Interviewer: Which surface of the target does this nanobody cover?

Designer: A mostly helical patch on thioredoxin from Hyphomicrobium, where aromatic and other hydrophobic side chains lie beside glutamates. All structures and binding changes here are computed predictions, unconfirmed by measurement.

Interviewer: The target sequence is: MLALASNAQAAELIMVRQTGCSWCALWDREIGPIYPVSDEGRFAPLRHIDLRAPLPSFITKPVTVTPTFILVEDDREIGRITGYPGETFFWGMLSEIFELSSFGQNKPS

The starting binder, numbered sequentially rather than by an antibody scheme, is: QVQLVESGGGLVQAGGSLRLSCAASGSISGFLTIGWYRQAPGKQRELVAAIFRRRGTDYADSVKGRFTLSRDNAKNTVYLQMNSLKPEDTAVYYCNVQAIDDYWGQGTQVTVSS

Modelled complex:
Amino acid sequence: MLALASNAQAAELIMVRQTGCSWCALWDREIGPIYPVSDEGRFAPLRHIDLRAPLPSFITKPVTVTPTFILVEDDREIGRITGYPGETFFWGMLSEIFELSSFGQNKPS
Amino acid sequence: QVQLVESGGGLVQAGGSLRLSCAASGSISGFLTIGWYRQAPGKQRELVAAIFRRRGTDYADSVKGRFTLSRDNAKNTVYLQMNSLKPEDTAVYYCNVQAIDDYWGQGTQVTVSS
Repeated sequence: MLALASNAQAAELIMVRQTGCSWCALWDREIGPIYPVSDEGRFAPLRHIDLRAPLPSFITKPVTVTPTFILVEDDREIGRITGYPGETFFWGMLSEIFELSSFGQNKPS
Repeated sequence: QVQLVESGGGLVQAGGSLRLSCAASGSISGFLTIGWYRQAPGKQRELVAAIFRRRGTDYADSVKGRFTLSRDNAKNTVYLQMNSLKPEDTAVYYCNVQAIDDYWGQGTQVTVSS
């Protein structure tokens, strides 16, 4: 129910990317079509930030690898995935960092 | 803090087996992901096997059926059993524990001769 009716985006998944990034292109093909319609994507809509653009000020660890995915909630970095490890591992890693957010609070461990 | 120490690498003929160990100096019970990465010369580091806290164990397609990742909680140690080794498995293998912080071992060389 919550995924249908949120008036505020408390969480986002930031994808730090750059022009010419082949791993970013692979992610776009393998995950990109699925992410917006996944439970994770509905909870934390995707936001693109170019590597050379400033990150939100509450993100204090630098990004030097593209793609890097940063889950943010309530102006806090919850966790990140550095690089794209392929489709299977990506979903596993994503699930683990989402568990640390309010996405995981009401689910059995 | 957690320190990770890998062992078990070496030289082996194709078709042979090795077991890598990763001993942790502190508790890893709070992990999100425990994994083995490998890096061959001139290539990017790649994840080949991972234990996820909630989702169990998974493997890269290139090693499925040949590699087995396991833990011994009593010894605070993670193992990678590598069977049916191939020359393309030649790499430095690194143990990784992802929790709040990210911990890496020093790496152990695996060389598979043809």

In CDR2, binder R55 hydrogen-bonds to target S95. Should R55→G be considered a downgrade?

Designer: No, it is predicted to be essentially a lateral move, and R55 stays. Glycine makes no steady contact, so that hydrogen bond seems dispensable here.

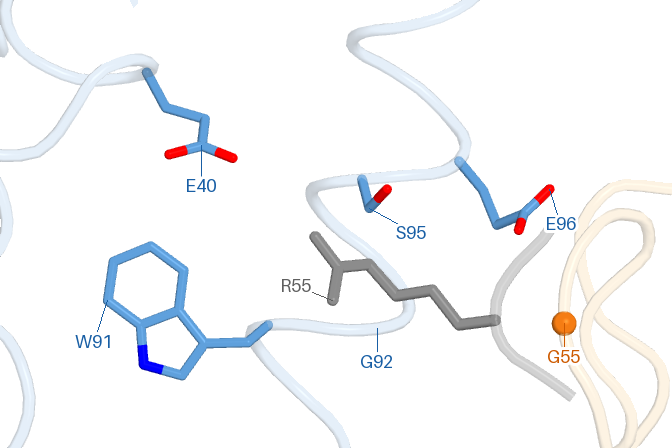
R55→G near target W91, G92, S95 and E96, with the old side chain gray, the new residue orange and the target's residues blue. In every panel, a dashed line is a polar contact in that particular model; the discussion ignores those that don't recur across predictions.

Interviewer: Binder F52, also in CDR2, rests against target F89, G92, M93 and E96. How would binding shift with F52→V?

Designer: It would likely weaken greatly. No reliable bound arrangement emerges, perhaps because valine is too small to cover what the ring does.

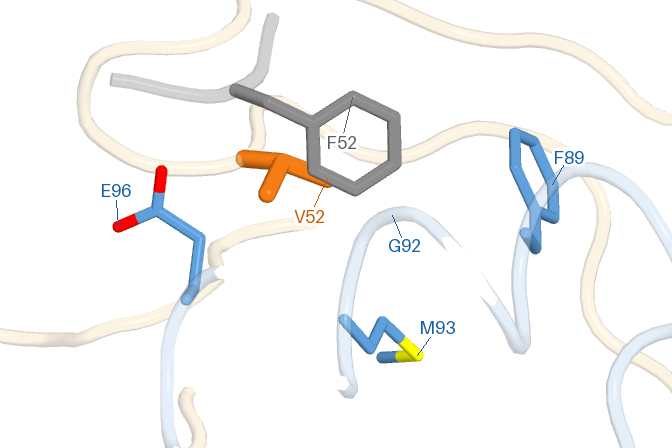
F52→V beside target F89, G92, M93 and E96.

Interviewer: At that same patch, rate F52→I as positive, negative or null for affinity.

Designer: Negative, most likely. Its placement is uncertain too, suggesting that a branched hydrophobic chain cannot stand in for a flat ring.

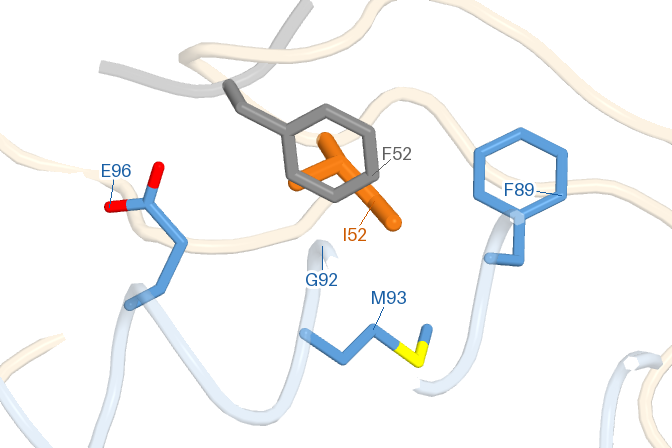
F52→I beside target F89, G92, M93 and E96.

Interviewer: In CDR1, T33 only grazes target E96. How does T33→V stack up against the working design?

Designer: Ahead of it in predicted binding, so this variant becomes the working design. V33 meets target M93, and binder R55 gains a backbone hydrogen bond to target E96. Trading a hydroxyl for a methyl probably suits the nonpolar methionine.

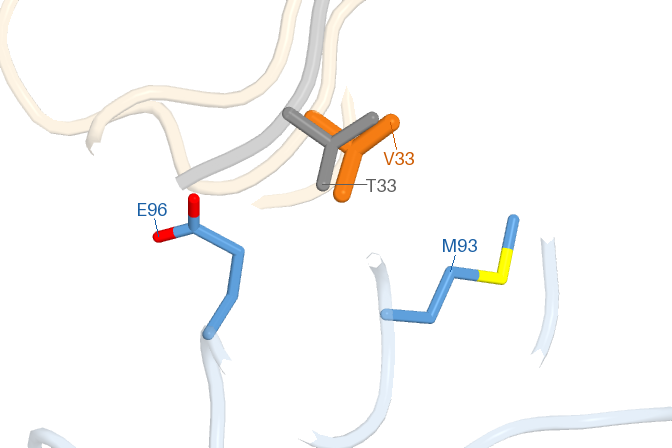
T33→V with target M93 and E96.

Interviewer: A50 in CDR2 sits against target F89. Is A50→K neutral for binding?

Designer: No, it is predicted to be highly detrimental. The binder finds no convincing fit, plausibly because a long, charged chain crowds the target's ring.

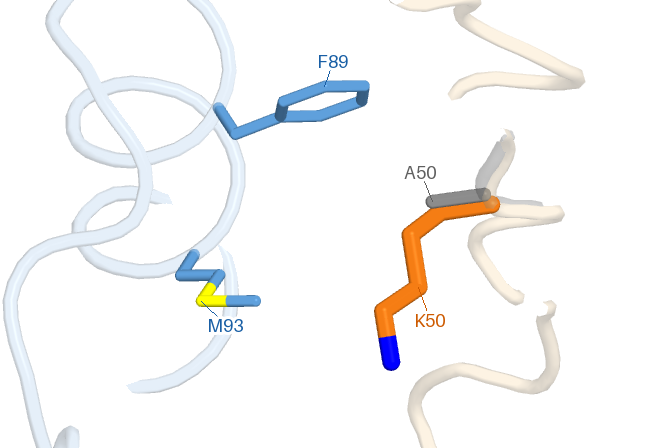
A50→K laid onto the earlier design's pose, with target F89 and M93.

Interviewer: Up, down or flat: how does A50→G, at that same contact, affect binding?

Designer: Far down, by prediction, with no dependable pose. Glycine removes the methyl and loosens the backbone. Taken with lysine, this suggests a snug space suited to alanine.

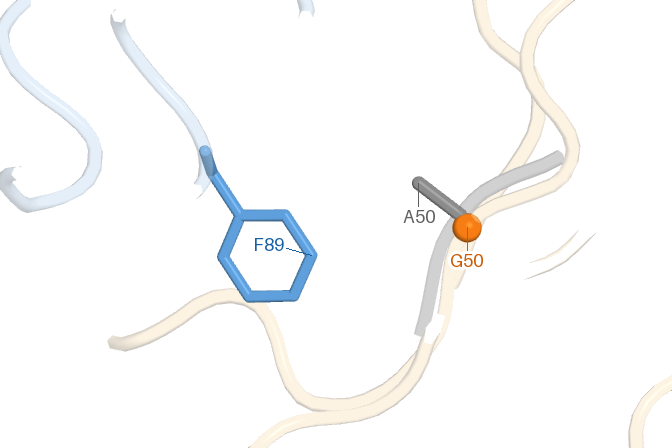
A50→G beside target F89.

Interviewer: In CDR2, F52 covers the target helix, R53 makes a backbone hydrogen bond to target E96, and Y59 brushes target F89. Is combining F52→L, R53→L and Y59→V a downgrade?

Designer: Yes, a large predicted downgrade, leaving the complex unresolved. Losing the ring at 52 is a plausible cause, but the substitutions cannot be separated.

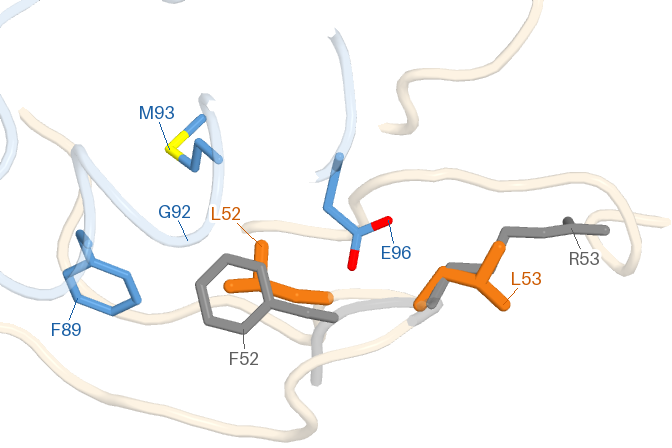
F52→L and R53→L with target F89, G92, M93 and E96.

Interviewer: How would binding shift with F52→Y, where phenylalanine touches target F89, G92, M93 and E96?

Designer: It would probably strengthen, and Y52 joins the working design. It keeps those contacts except F89, while binder D58 now meets target T88 and F89, and binder A60 also reaches F89. The ring may preserve the fit while its neighbours settle closer. No hydrogen bond from the new hydroxyl explains the gain.

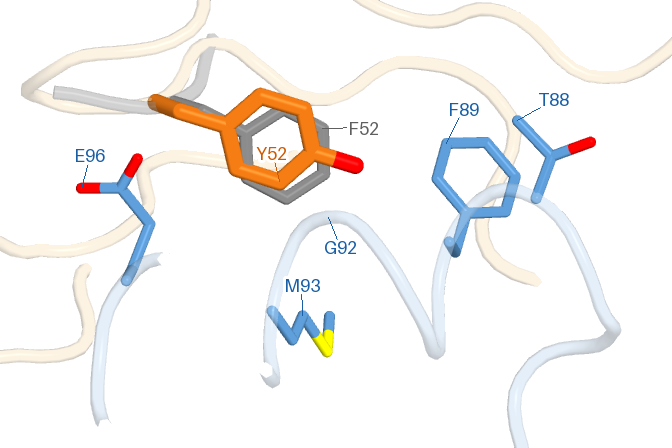
F52→Y with target T88, F89, G92, M93 and E96.

Interviewer: Binder R53 has that backbone hydrogen bond to target E96. Is R53→K positive, negative or null for affinity?

Designer: Null, most likely, so the working design is unchanged. Lysine only skims E96. Either the bond matters little or keeping the positive charge is enough.

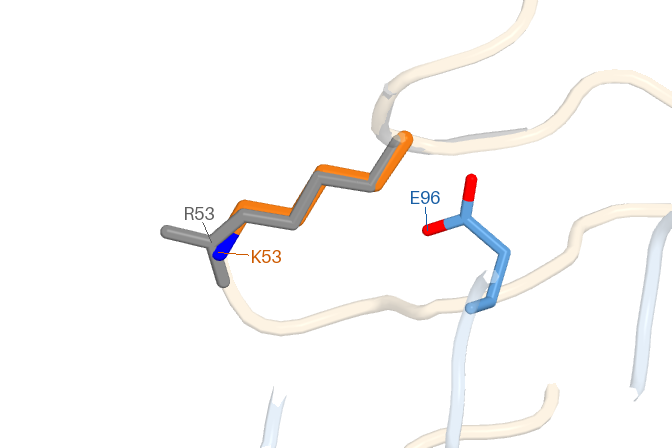
R53→K beside target E96.

Interviewer: Binder L32, in CDR1, contacts target L100, V33 contacts target M93, and D58 contacts target T88 and F89. How does a variant with L32→D, V33→T and D58→E compare?

Designer: Far behind the working design, as modelled. T33 and E58 keep their positions' contacts, but D32 merely brushes target E96, I97 and L100. Lost hydrophobic packing and an acid near E96 may hurt, as may undoing V33, though no single cause is isolated.

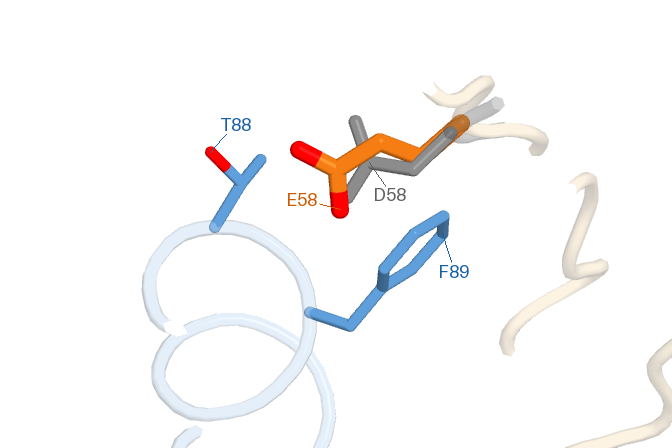
D58→E with target T88 and F89.

Interviewer: R54 in CDR2 lies against target E96 and E99, with a backbone hydrogen bond to E96. Is R54→E neutral?

Designer: No, it is expected to be very detrimental. E54 retains the E96 contacts but loses E99. The binder shifts, parting its D58 from target T88 and its A60 from target F89. Repulsion between glutamates is the likely reason.

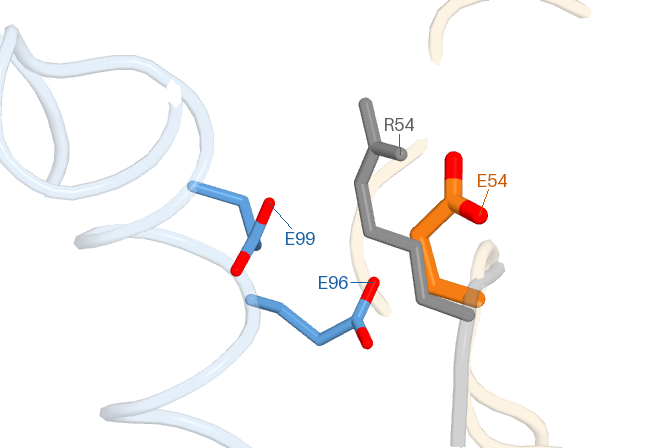
R54→E with target E96 and E99.

Interviewer: Binder Y52 covers target G92, M93 and E96. Does Y52→D send binding up, down or leave it flat?

Designer: Sharply down in the prediction, with no trustworthy placement. Aspartate removes the ring and presumably puts negative charge close to E96.

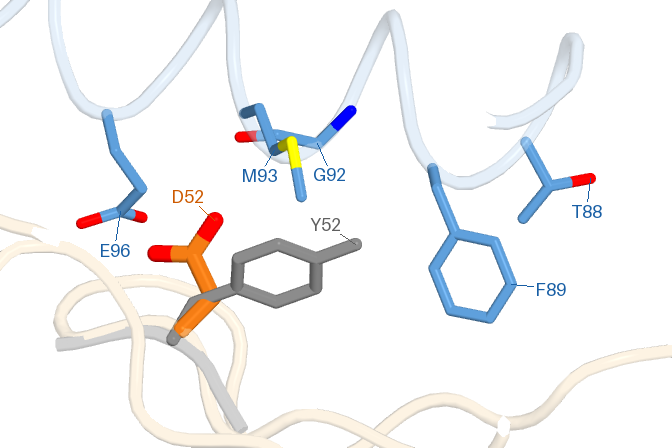
Y52→D laid onto the earlier design's pose, with target T88, F89, G92, M93 and E96.

Interviewer: Binder R54 contacts target E96 and E99. In CDR3, Q98 has no steady partner and I100 grazes target K61. Are R54→N, Q98→L and I100→L together a downgrade?

Designer: No, a lateral move by prediction, and the variant is not kept. N54 loses target E99 but adds a hydrogen bond to E96, while binder R55 loses its backbone bond there. Binder L98 meets target M93, and binder L100 forms a backbone hydrogen bond to target K61. Gains and losses may cancel.

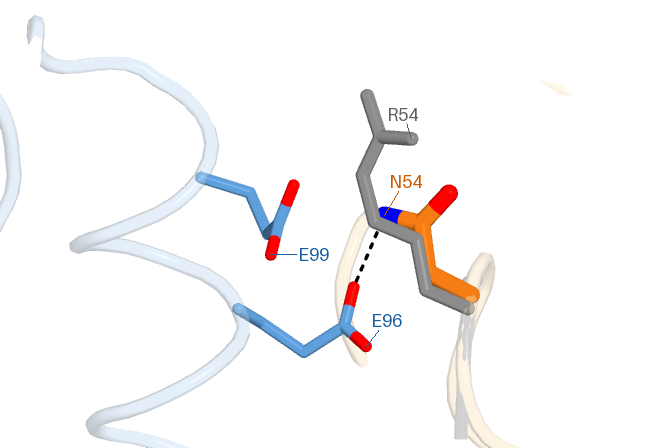
R54→N with target E96 and E99.

Interviewer: Binder R53 has its backbone bond to target E96, while Q98 and D102 in CDR3 lack steady contacts. How would binding shift with R53→K, Q98→L and D102→E?

Designer: It would probably strengthen, and all three enter the working design. K53, L98 and E102 only lightly touch target E96, R80 and T82, respectively, which does not explain the gain. R53→K alone is about level, and neither other substitution is isolated.

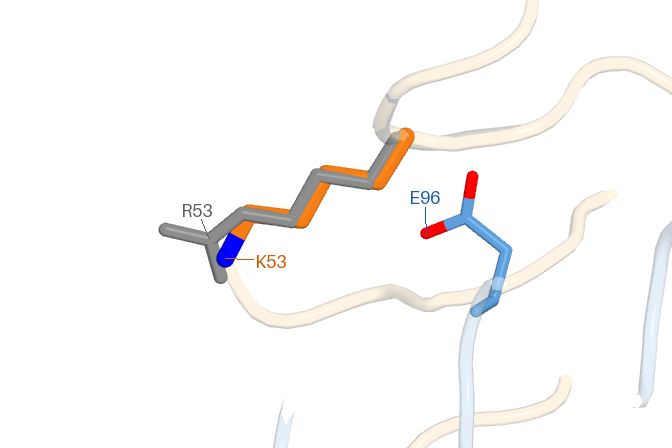
R53→K near target E96.

Interviewer: Binder R54 now also forms a salt bridge with target E96, D58 rests on target T88 and F89, and I100 has a backbone hydrogen bond to target K61. Rate R54→P, D58→Y and I100→L together for affinity.

Designer: Strongly negative, most likely, with no clear binding mode. Proline would remove the salt bridge and could distort CDR2, while tyrosine might crowd the interface. Their shares are unknown.

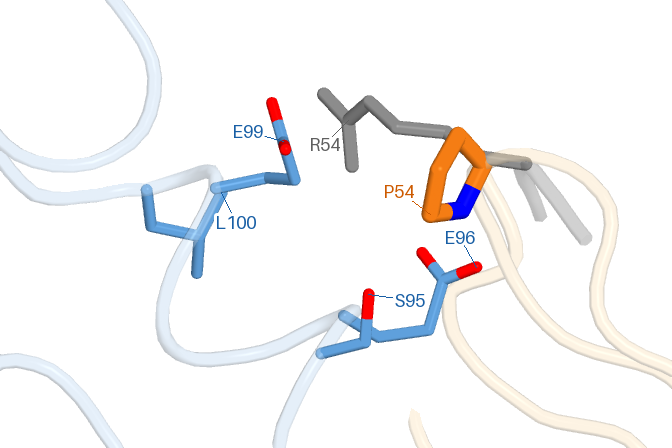
R54→P laid onto the earlier design's pose, with target S95, E96, E99 and L100.

Interviewer: Binder Y52 covers target G92, M93 and E96, and K53 skims E96. Binder R55 lies along target G92 and S95, with a backbone bond to E96. How do Y52→F, K53→R and R55→G together stack up?

Designer: Far behind the working design in predicted binding. F52 regains target F89 and R53 its backbone bond, but G55 scarcely reaches E96. Binder R54 switches its salt bridge to target E99, and D58 leaves target T88 and F89. Undoing the tyrosine may contribute, since single substitutions at 53 and 55 look neutral, though in earlier backgrounds.

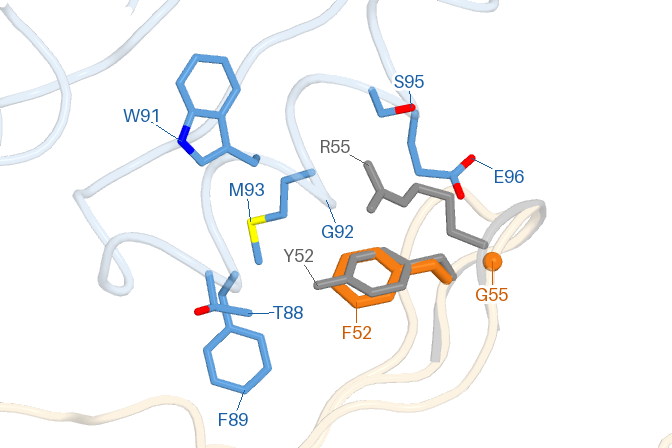
Y52→F and R55→G with target T88, F89, G92, M93, S95 and E96.

Interviewer: Binder L32 leans on target L100. Is L32→Y neutral?

Designer: No, it is predicted to be detrimental. Tyrosine lies against target E96, I97 and L100, so the contacts alone do not explain the loss. Its bulk may fit less comfortably.

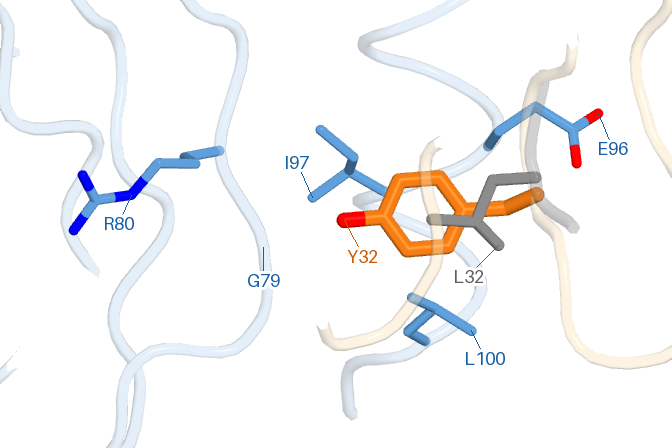
L32→Y with target G79, R80, E96, I97 and L100.

Interviewer: Binder I100 makes a backbone hydrogen bond to target K61. Up, down or flat for I100→L alone?

Designer: Flat, as computed, so I100 stays. Leucine keeps the bond, which probably depends little on side-chain branching.

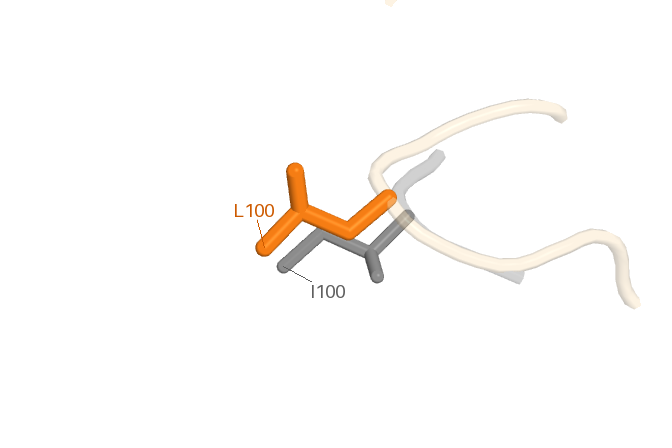
I100→L, with no target residue close enough to be drawn.

Interviewer: Should L32→P, at the binder's contact with target L100, count as a downgrade?

Designer: Yes, a large predicted one. Proline meets target E96 instead. Binder Q44 loses its packing with target W23, and R55 with target S95, although R54 gains a salt bridge to target E99 and L98 reaches target M93. Proline probably reshapes the loop and lacks leucine's reach.

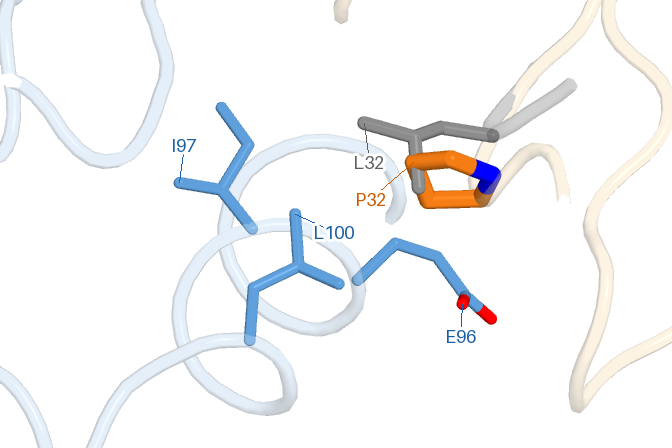
L32→P with target E96, I97 and L100.

Interviewer: Which design comes out best overall?

Designer: The one carrying T33→V, F52→Y, R53→K, Q98→L and D102→E. It is predicted to bind far better than the start, with a confidently modelled interface. Its sequence is: QVQLVESGGGLVQAGGSLRLSCAASGSISGFLVIGWYRQAPGKQRELVAAIYKRRGTDYADSVKGRFTLSRDNAKNTVYLQMNSLKPEDTAVYYCNVLAIDEYWGQGTQVTVSS

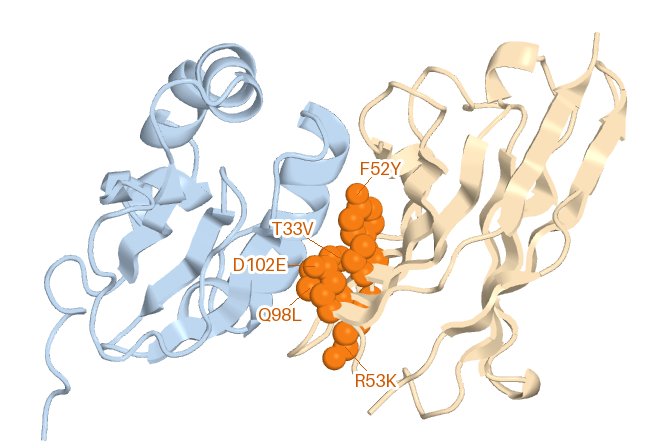
The final complex, with the target pale blue, the binder pale orange and side chains that differ from the start as orange spheres.

Interviewer: What does this target want from a binder?

Designer: The predictions favor close hydrophobic packing along the target helix from T88 to L100. On the binder, that means an aromatic ring at 52, preferably tyrosine, alanine at 50 against target F89, valine at 33 against target M93, and leucine at 32 against target L100. Binder D58 and framework L47 also cover target F89, and framework Q44 holds target W23, though their individual contributions are untested.

Facing target E96 and E99, the predictions favor arginine at binder position 54, with asparagine tolerated in one combination. They allow either arginine or lysine at 53, and isoleucine or leucine at 100. They argue against losing the ring at 52, placing an acid at 52 or 54, putting lysine or glycine at 50, and using tyrosine or proline at 32.